# A nanobody against a Bacteroidota DUF4878 protein

A phenylalanine on a hydrophobic helix marks this site on a DUF4878 domain-containing protein from Bacteroidota. The starting nanobody surrounds it with residues from CDR1 and CDR3.

Target sequence: MHQKSKYFAFLIIFLILLSSCRISQKKNSPEYVSYQFLSHFQQMEFDEAAKYGTENTKMLIMFFKNIIGMMPPEKRDSIQIPEANVEIKKCYVYENSAKCTYIANEKTDTLDLLKIEGKWLVDLKKESKKAEKL

Starting nanobody: QVQLVESGGGLVQPGGSLRLSCAASGFDFSKSAMSWVRQAPGEGFEWVSSILDNGNTKDGDSAKGRFTTSRDDAKNTLYLQMSNLQPEDTGVYYCATLLIGSDGGLFYSWGQGTQVTVSS

In silico complex, binder last:
């Protein structure tokens, strides 16, 4: 009884450790980080989205938050931030960089990430590509 | 292509004044919202001020009462008039633009920055 009870306790602790490790690895992946960032950003949850970004991304989020917060309600409503689900398609990882393809509001686009001090973080470009189409 | 070019930085003594300019091209400046953001050496970014296309402004805590943000849509230029500068105002100053497209999409860009140094 004591011998089997010791092995049962070790097995339970081992299973708990395995589950915690898998949860930690999942939360530190380009896919998870991209999903969390985009989901928060699309809901205008800027402070939460910023937690998943590089310092440059945090600055852009602060810029968006401050500008959008100044707008009259009717002008804020003209921003088409989709409530549709974000779907991460695939992430391509190379060293400490990643590029994830995603679908939001029926449009396909890409999101860049950097791995900094062991953590994947979204790294928004200084400018959007839509400038080339204006 | 979109370009934002900051200028007017330099070395100034405490209590002095500078006027920063941001020349914009490649987008409809008159429909844009603009911001000034700064970064001190070894520090994170700090929001300085924003101005909407209708001219309404909002200042960050560090800028209140000392800095004035304005725009000249005919010249596609954003300005930051800084007065009573202190050593804590030292840093690189960036301008940034935000535009809402007709499809509701967001367009944004920021410049390379201009150095402001306040030192005796």
């Amino acid at each position: 009884m004591h011998q089997k009870s010791k092995y049962f306790a070790f097995l339970i602790i081992f299973l708990i450790l395995l589950s915690s490790c898998r949860i930690s690895q999942k939360k530190n992946s380009p896919e998870y980080v991209s999903y969390q960032f985009l989901s928060h950003f699309q809901q205008m949850e800027f402070d939460e989205a910023a937690k998943y970004g590089t310092e440059n991304t945090k600055m852009l989020i602060m810029f968006f938050k401050n500008i959008i917060g100044m707008m009259p309600p009717e002008k804020r409503d003209s921003i088409q931030i989709p409530e549709a689900n974000v779907e991460i398609k695939k992430c391509y990882v190379y060293e400490n960089s990643a590029k994830c393809t995603y679908i939001a509001n029926e449009k396909t686009d890409t999101l860049d990430l950097l791995k900094i001090e062991g953590k994947w973080l979204v790294d928004l470009k200084k400018e959007s590509k839509k400038a080339e189409k204006l | 292509q979109v370009q934002l070019v900051e200028s007017g930085g330099g070395l100034v003594q405490p209590g002095g004044s500078l006027r920063l300019s941001c020349a914009a091209s490649g987008f409809d400046f008159s429909k844009s919202a603009m911001s000034w953001v700064r970064q001190a050496p070894g520090e994170g970014f700090e929001w300085v001020s924003s101005i909407l296309d209708n001219g309404n402004t909002k200042d960050g805590d560090s800028a209140k009462g000392r800095f004035t943000t304005s725009r000249d849509d005919a010249k596609n230029t954003l300005y930051l008039q800084m007065s009573n500068l202190q050593p804590e105002d030292t840093g690189v100053y960036y301008c940034a633009t935000l535009l809402i497209g007709s499809d509701g999409g967001l367009f944004y860009s920021w410049g390379q920055g201009t150095q402001v140094t306040v030192s005796s």

All structures here are modelled, and every effect on binding is a computed judgment, not a measurement. Numbering runs sequentially along each chain, without an antibody scheme.

The phenylalanine is target F63. Nearby, the nanobody's framework covers target M59, CDR2 covers target M70, and CDR3 reaches the target loop from K125 to S128. Each round mutates the parent, the best design so far, and is judged against it.

## CDR3 and the target's C-terminal loop

Round 1 pairs D53→N in CDR2 with F107→L in CDR3, and is predicted to destabilize the complex. Binder F107 rests on target A131 and L134, whereas leucine only grazes target S128 and K129. Position 53 loses a faint touch on target K75, and binder S109 loses its hydrogen bond to target E127. Either mutation could be responsible.

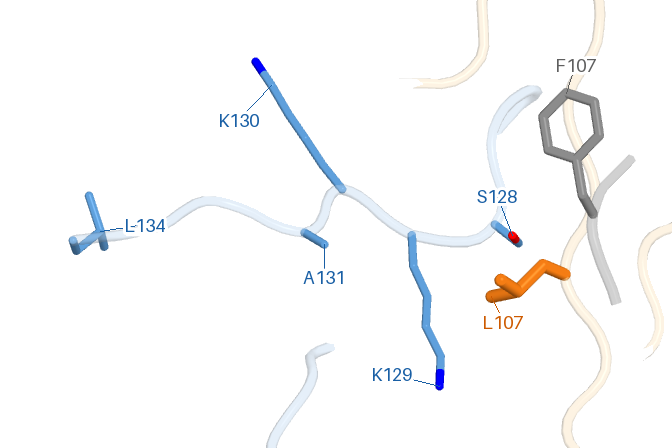
F107→L near target S128 to A131 and L134, with the old side chain gray, the new one orange and target residues blue. Each close-up shows one of several predicted models, with close polar atoms joined by dashes; the text counts only contacts that most of the models share.

Round 2 combines N56→D in CDR2 with L106→V and Y108→K in CDR3. It is predicted to destabilize the complex severely, and yields no reliable binding pose. Binder N56 and L106 hardly meet the target in the parent, but Y108 lies against target L60, F64 and K126 to S128, hydrogen bonding to K125 and S128. Losing that ring is the likeliest cause, though it is not tested alone.

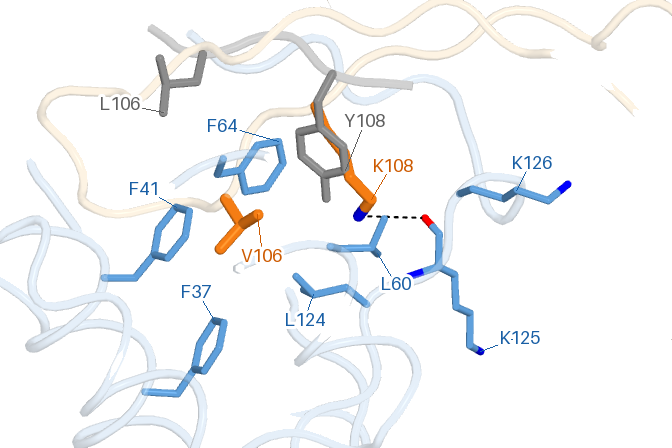
Y108→K and L106→V with target F41, L60, F64 and L124 to K126.

In round 3, the CDR3 mutations T97→H, G105→S and L106→Y are predicted to stabilize the complex. Where leucine only brushed target S128, tyrosine settles against target F41, F64 and I68. Binder I100 also reaches I68, while binder S109 gives up its hydrogen bond to target E127. Positions 97 and 105 remain marginal, so aromatic packing is a plausible explanation, although credit belongs to the set. This design becomes the parent.

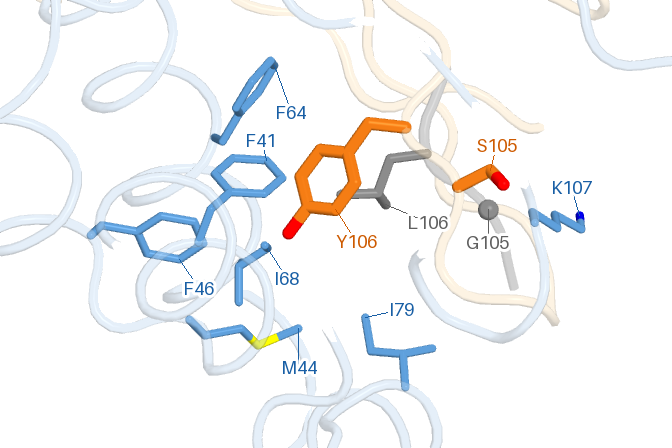
L106→Y and G105→S with target F41, F64, I68 and K107.

## The helical face and its borders

Round 4 introduces S35→P in CDR1, L52→I in CDR2 and Y106→F, and the trio is predicted to destabilize the complex. Binder positions 35 and 52 keep their partners. Phenylalanine retains target F41 and F64 but trades I68 for F46, and binder I100 leaves target I79. Proline may strain its strand, or the tyrosine hydroxyl may matter; these effects cannot be separated.

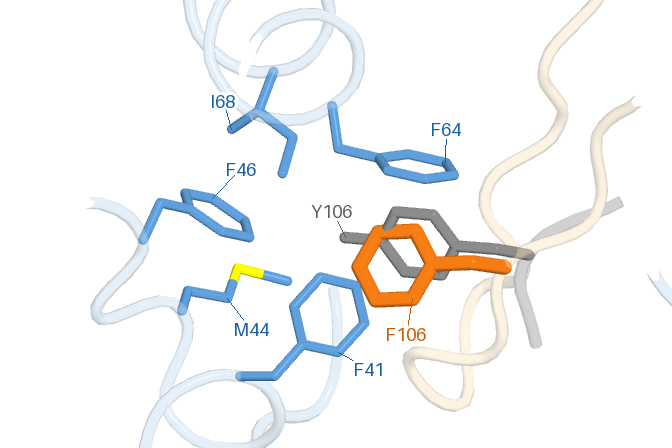
Y106→F among target F41, M44, F46, F64 and I68.

S35→L with Y108→N, in round 5, is predicted to destabilize the complex. Leucine still contacts target F63. Asparagine, however, only skims target L60 and E127, and the tyrosine's hydrogen bonds disappear. A short polar side chain probably cannot span the gap between helix and loop, though the leucine may contribute too.

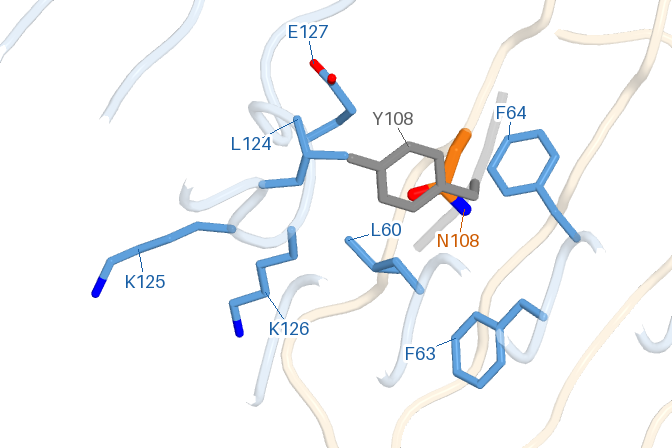
Y108→N with target L60, F63, F64 and L124 to E127.

Round 6 makes S102→A, F107→L and S109→Y in CDR3, which are predicted to destabilize the complex greatly. Alanine gains a backbone hydrogen bond with target Q80, leucine moves from target A131 to E132, and tyrosine meets target S128 and K130 instead of E127. The nanobody shifts, and its Y108 loses its hydrogen bonds to target S128. The new contacts apparently fail to compensate.

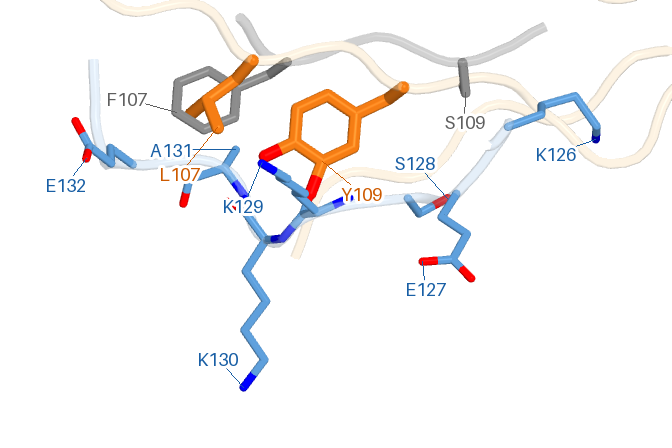
F107→L and S109→Y beside target K126 to E132.

For round 7, H97→T, D103→S and F107→T are together predicted to destabilize the complex. Position 97 stays at the fringe of target F63. Serine removes binder D103's salt bridge with target K107, and T107 lets go of target A131. Binder I100 also loses target I68 and M71, and binder Y108 its bond to target K125. The cost may be spread across CDR3.

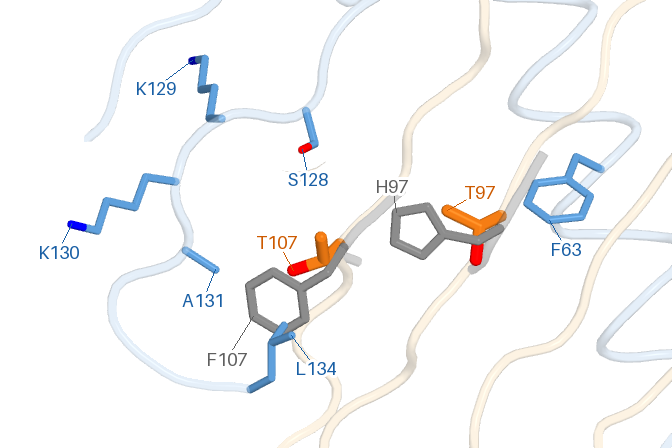
F107→T and H97→T with target F63, S128 to A131 and L134.

Round 8 tests S105→W alone and is predicted to leave the stability of the complex about unchanged. Serine scarcely reaches target K107, while tryptophan lies along target A131, E132 and K133. Binder G104 and Y106 gain backbone hydrogen bonds to that tail, but binder I100 loses target I68 and M71. Gains and losses may cancel, and the parent is kept.

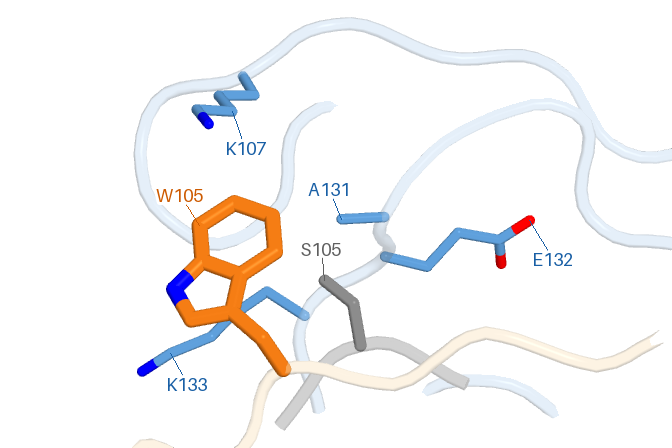
S105→W with target K107, A131, E132 and K133.

The CDR2 mutation S50→K, in round 9, is predicted to destabilize the complex. Serine touches target M70, and lysine adds target N66 and I67. More contact need not help: the lysine probably brings its charge against a largely nonpolar surface with no acidic partner.

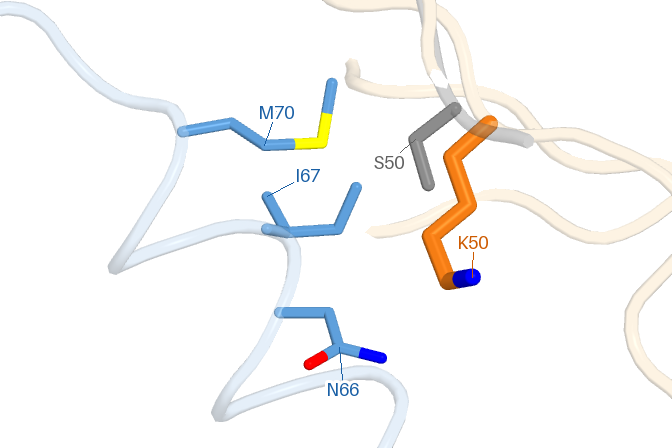
S50→K beside target N66, I67 and M70.

## The aromatic patch and the central phenylalanine

In round 10, Y106→D is predicted to destabilize the complex sharply. Aspartate keeps target F64 and makes a backbone hydrogen bond to target S128, but abandons F41 and I68. Binder Y108 loses one of its own bonds to S128. This single mutation suggests that a small, charged side chain is a poor substitute for a ring on this hydrophobic patch.

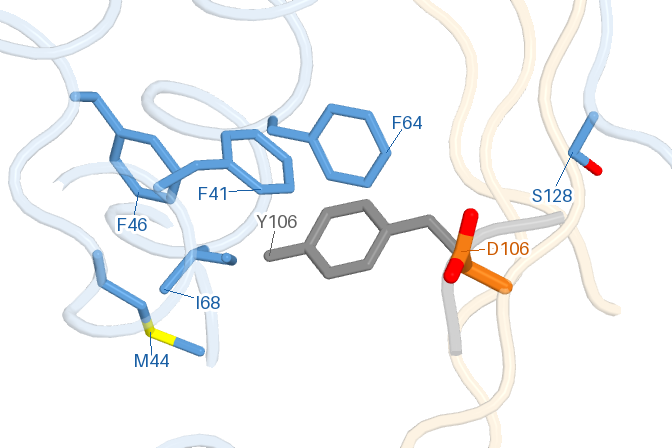
Y106→D with target F41, F64, I68 and S128.

Round 11 brings together L52→I, L98→A and Y106→A, and is predicted to destabilize the complex. Binder positions 52 and 98 both lose target I67. A106 retains target F41 and F64 and gains a backbone bond with L134, but loses I68. The pose moves, breaking binder Y108's bonds to target S128. Thinner cover over the helix is a reasonable explanation.

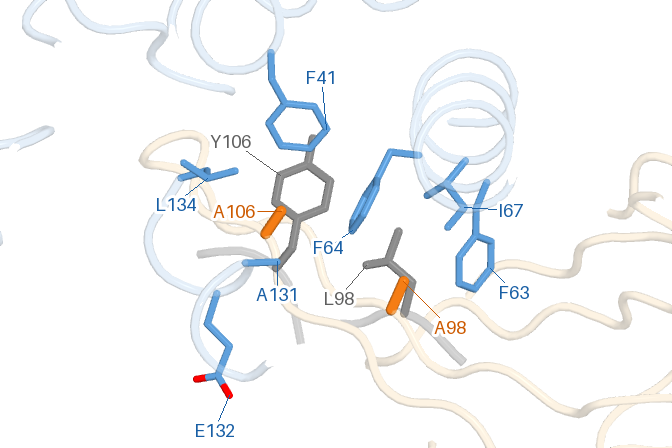
Y106→A and L98→A with target F41, F63, F64 and I67.

A large predicted destabilization of the complex follows A33→W in CDR1 and Y108→R in round 12. Tryptophan contacts target M71 in place of I67. Arginine preserves the loop hydrogen bonds and adds a salt bridge with target E132, yet loses target L60 and K126. The nanobody shifts, pulling its F45 off target M59 and its W47 off target M62. Either added bulk or the lost ring could drive this.

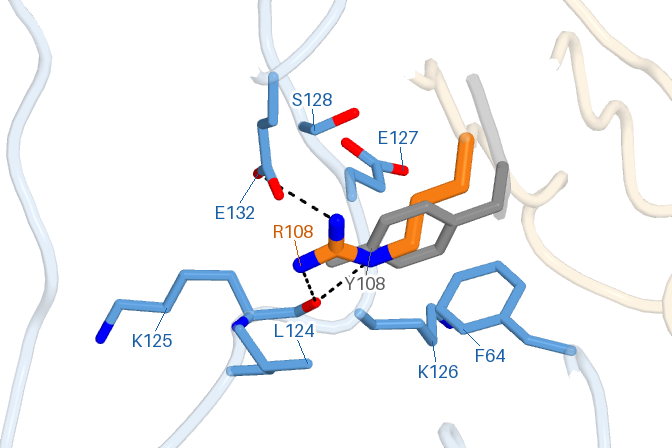
Y108→R with target F64, L124 to S128 and E132.

Round 13 makes only S35→Y, which is predicted to destabilize the complex. Like serine, tyrosine contacts target F63, and it adds a hydrogen bond to that residue's backbone and packing against target I67. These gains do not explain the outcome. Since the designs with proline and leucine here also fall behind, the space beside F63 may suit a small residue.

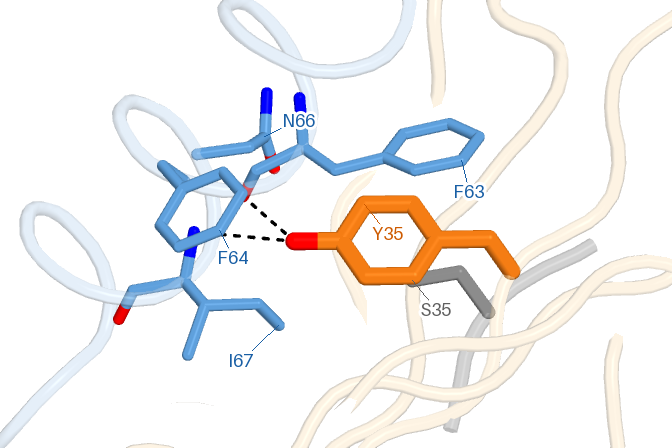
S35→Y beside target F63, F64, N66 and I67.

## The rim of the site

Round 14 pairs L99→R with F107→D in CDR3 and is predicted to stabilize the complex. Position 99 has no persistent target contact before or after. Aspartate gives up the ring's packing on target A131 and lightly touches target S128 to A131. Its charge may suit target K129 and K130, but no salt bridge appears, and the arginine could matter equally. Both mutations pass into the new parent.

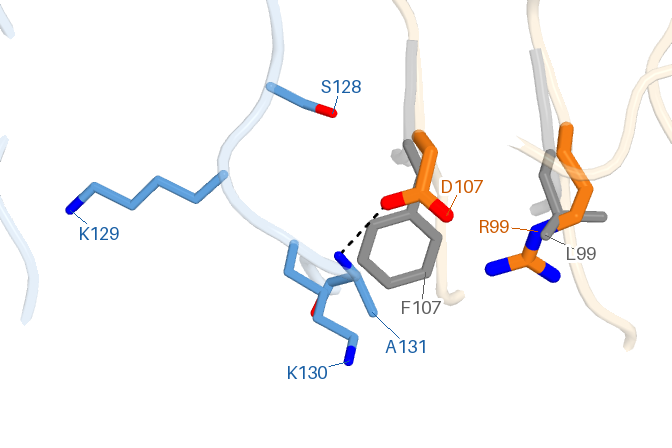
F107→D and L99→R with target S128, K129, K130 and A131.

L52→F, in round 15, is predicted to destabilize the complex strongly. This CDR2 leucine fits against target I67 and M70, whereas phenylalanine leaves I67 for M71. Leucine's shape seems to matter more than hydrophobicity alone, in keeping with the earlier designs carrying isoleucine.

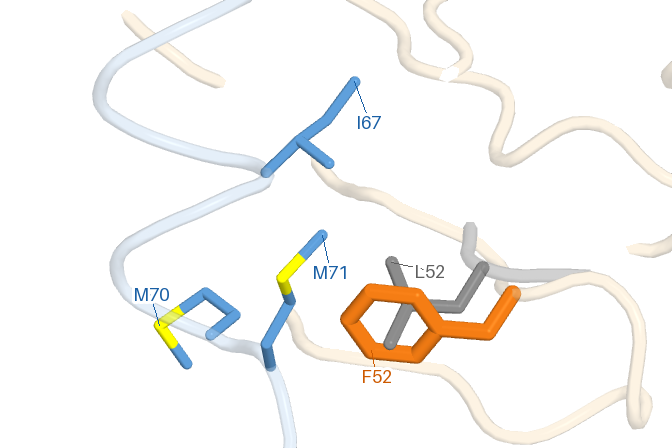
L52→F beside target I67, M70 and M71.

In round 16, S102→I is predicted to stabilize the complex. In the current parent, this CDR3 serine already forms a backbone hydrogen bond with target Q80. Isoleucine keeps it and adds packing against target S78, probably covering more surface without disturbing the backbone. The mutation is carried forward.

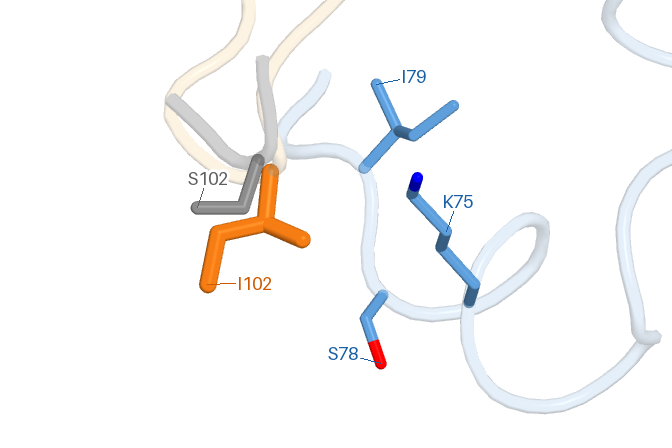
S102→I near target K75, S78 and I79.

Round 17 tests Y106→L, which is predicted to destabilize the complex substantially. The tyrosine by now contacts target F41, F64 and E132 to L134, and hydrogen bonds to E132. Leucine holds only F41 and F64. Binder G104 also loses its backbone bond with target L134, and binder I102 leaves target S78. Tyrosine appears to tie the aromatic patch to the target's tail.

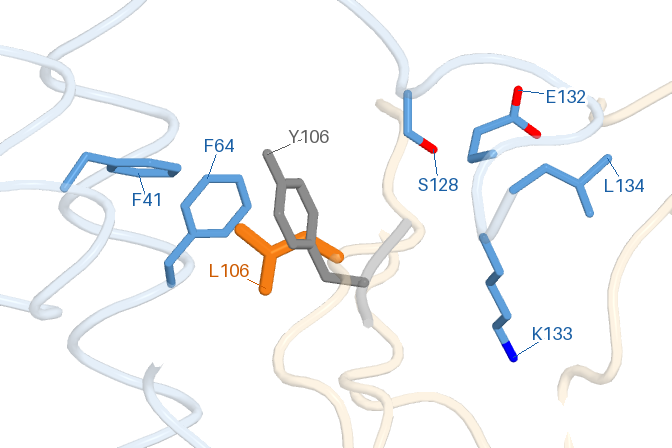
Y106→L with target F41, F64, S128 and E132 to L134.

## What this target wants from a binder

The best design comes from round 16 and carries T97→H, L99→R, S102→I, G105→S, L106→Y and F107→D, all in CDR3. Its interface is modelled with confidence, and its complex is predicted to be much more stable than the starting one.

Final nanobody: QVQLVESGGGLVQPGGSLRLSCAASGFDFSKSAMSWVRQAPGEGFEWVSSILDNGNTKDGDSAKGRFTTSRDDAKNTLYLQMSNLQPEDTGVYYCAHLRIGIDGSYDYSWGQGTQVTVSS

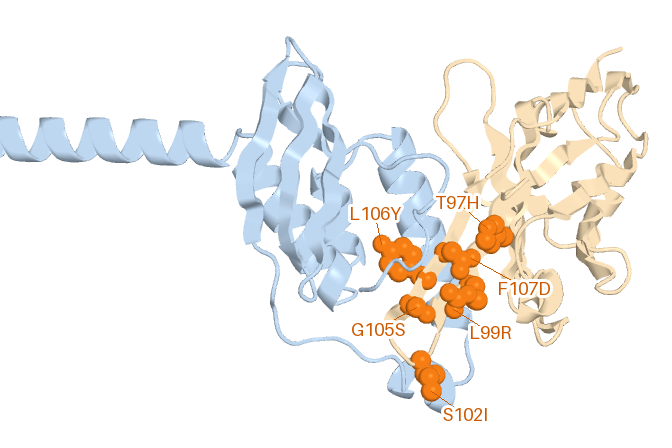
The final complex, with the target pale blue, the nanobody pale orange and side chains that differ from the start as orange spheres.

The predictions favor tyrosines at binder positions 106 and 108, each joining hydrophobic packing to hydrogen bonds. The first links target F41 and F64 to the tail, and the second links target L60 and F64 to the K125 to S128 loop. The evidence is firmest at 106, where single mutations isolate the effect.

Over the helix, they favor small residues at binder 33, 35 and 50 and leucines at 52 and 98, covering target F63, I67 and M70. Binder V37, F45, W47 and W110 supply hydrophobic cover around target M59 and M62, though they are never varied. At the rim, the models prefer isoleucine at binder 102, and R99 with D107 as a pair.

The predictions argue against replacing either tyrosine, placing rings at binder 35 or 52, or putting lysine at 50. Extra contacts alone are a poor guide, and every design that shifts the pose is predicted to bind less well.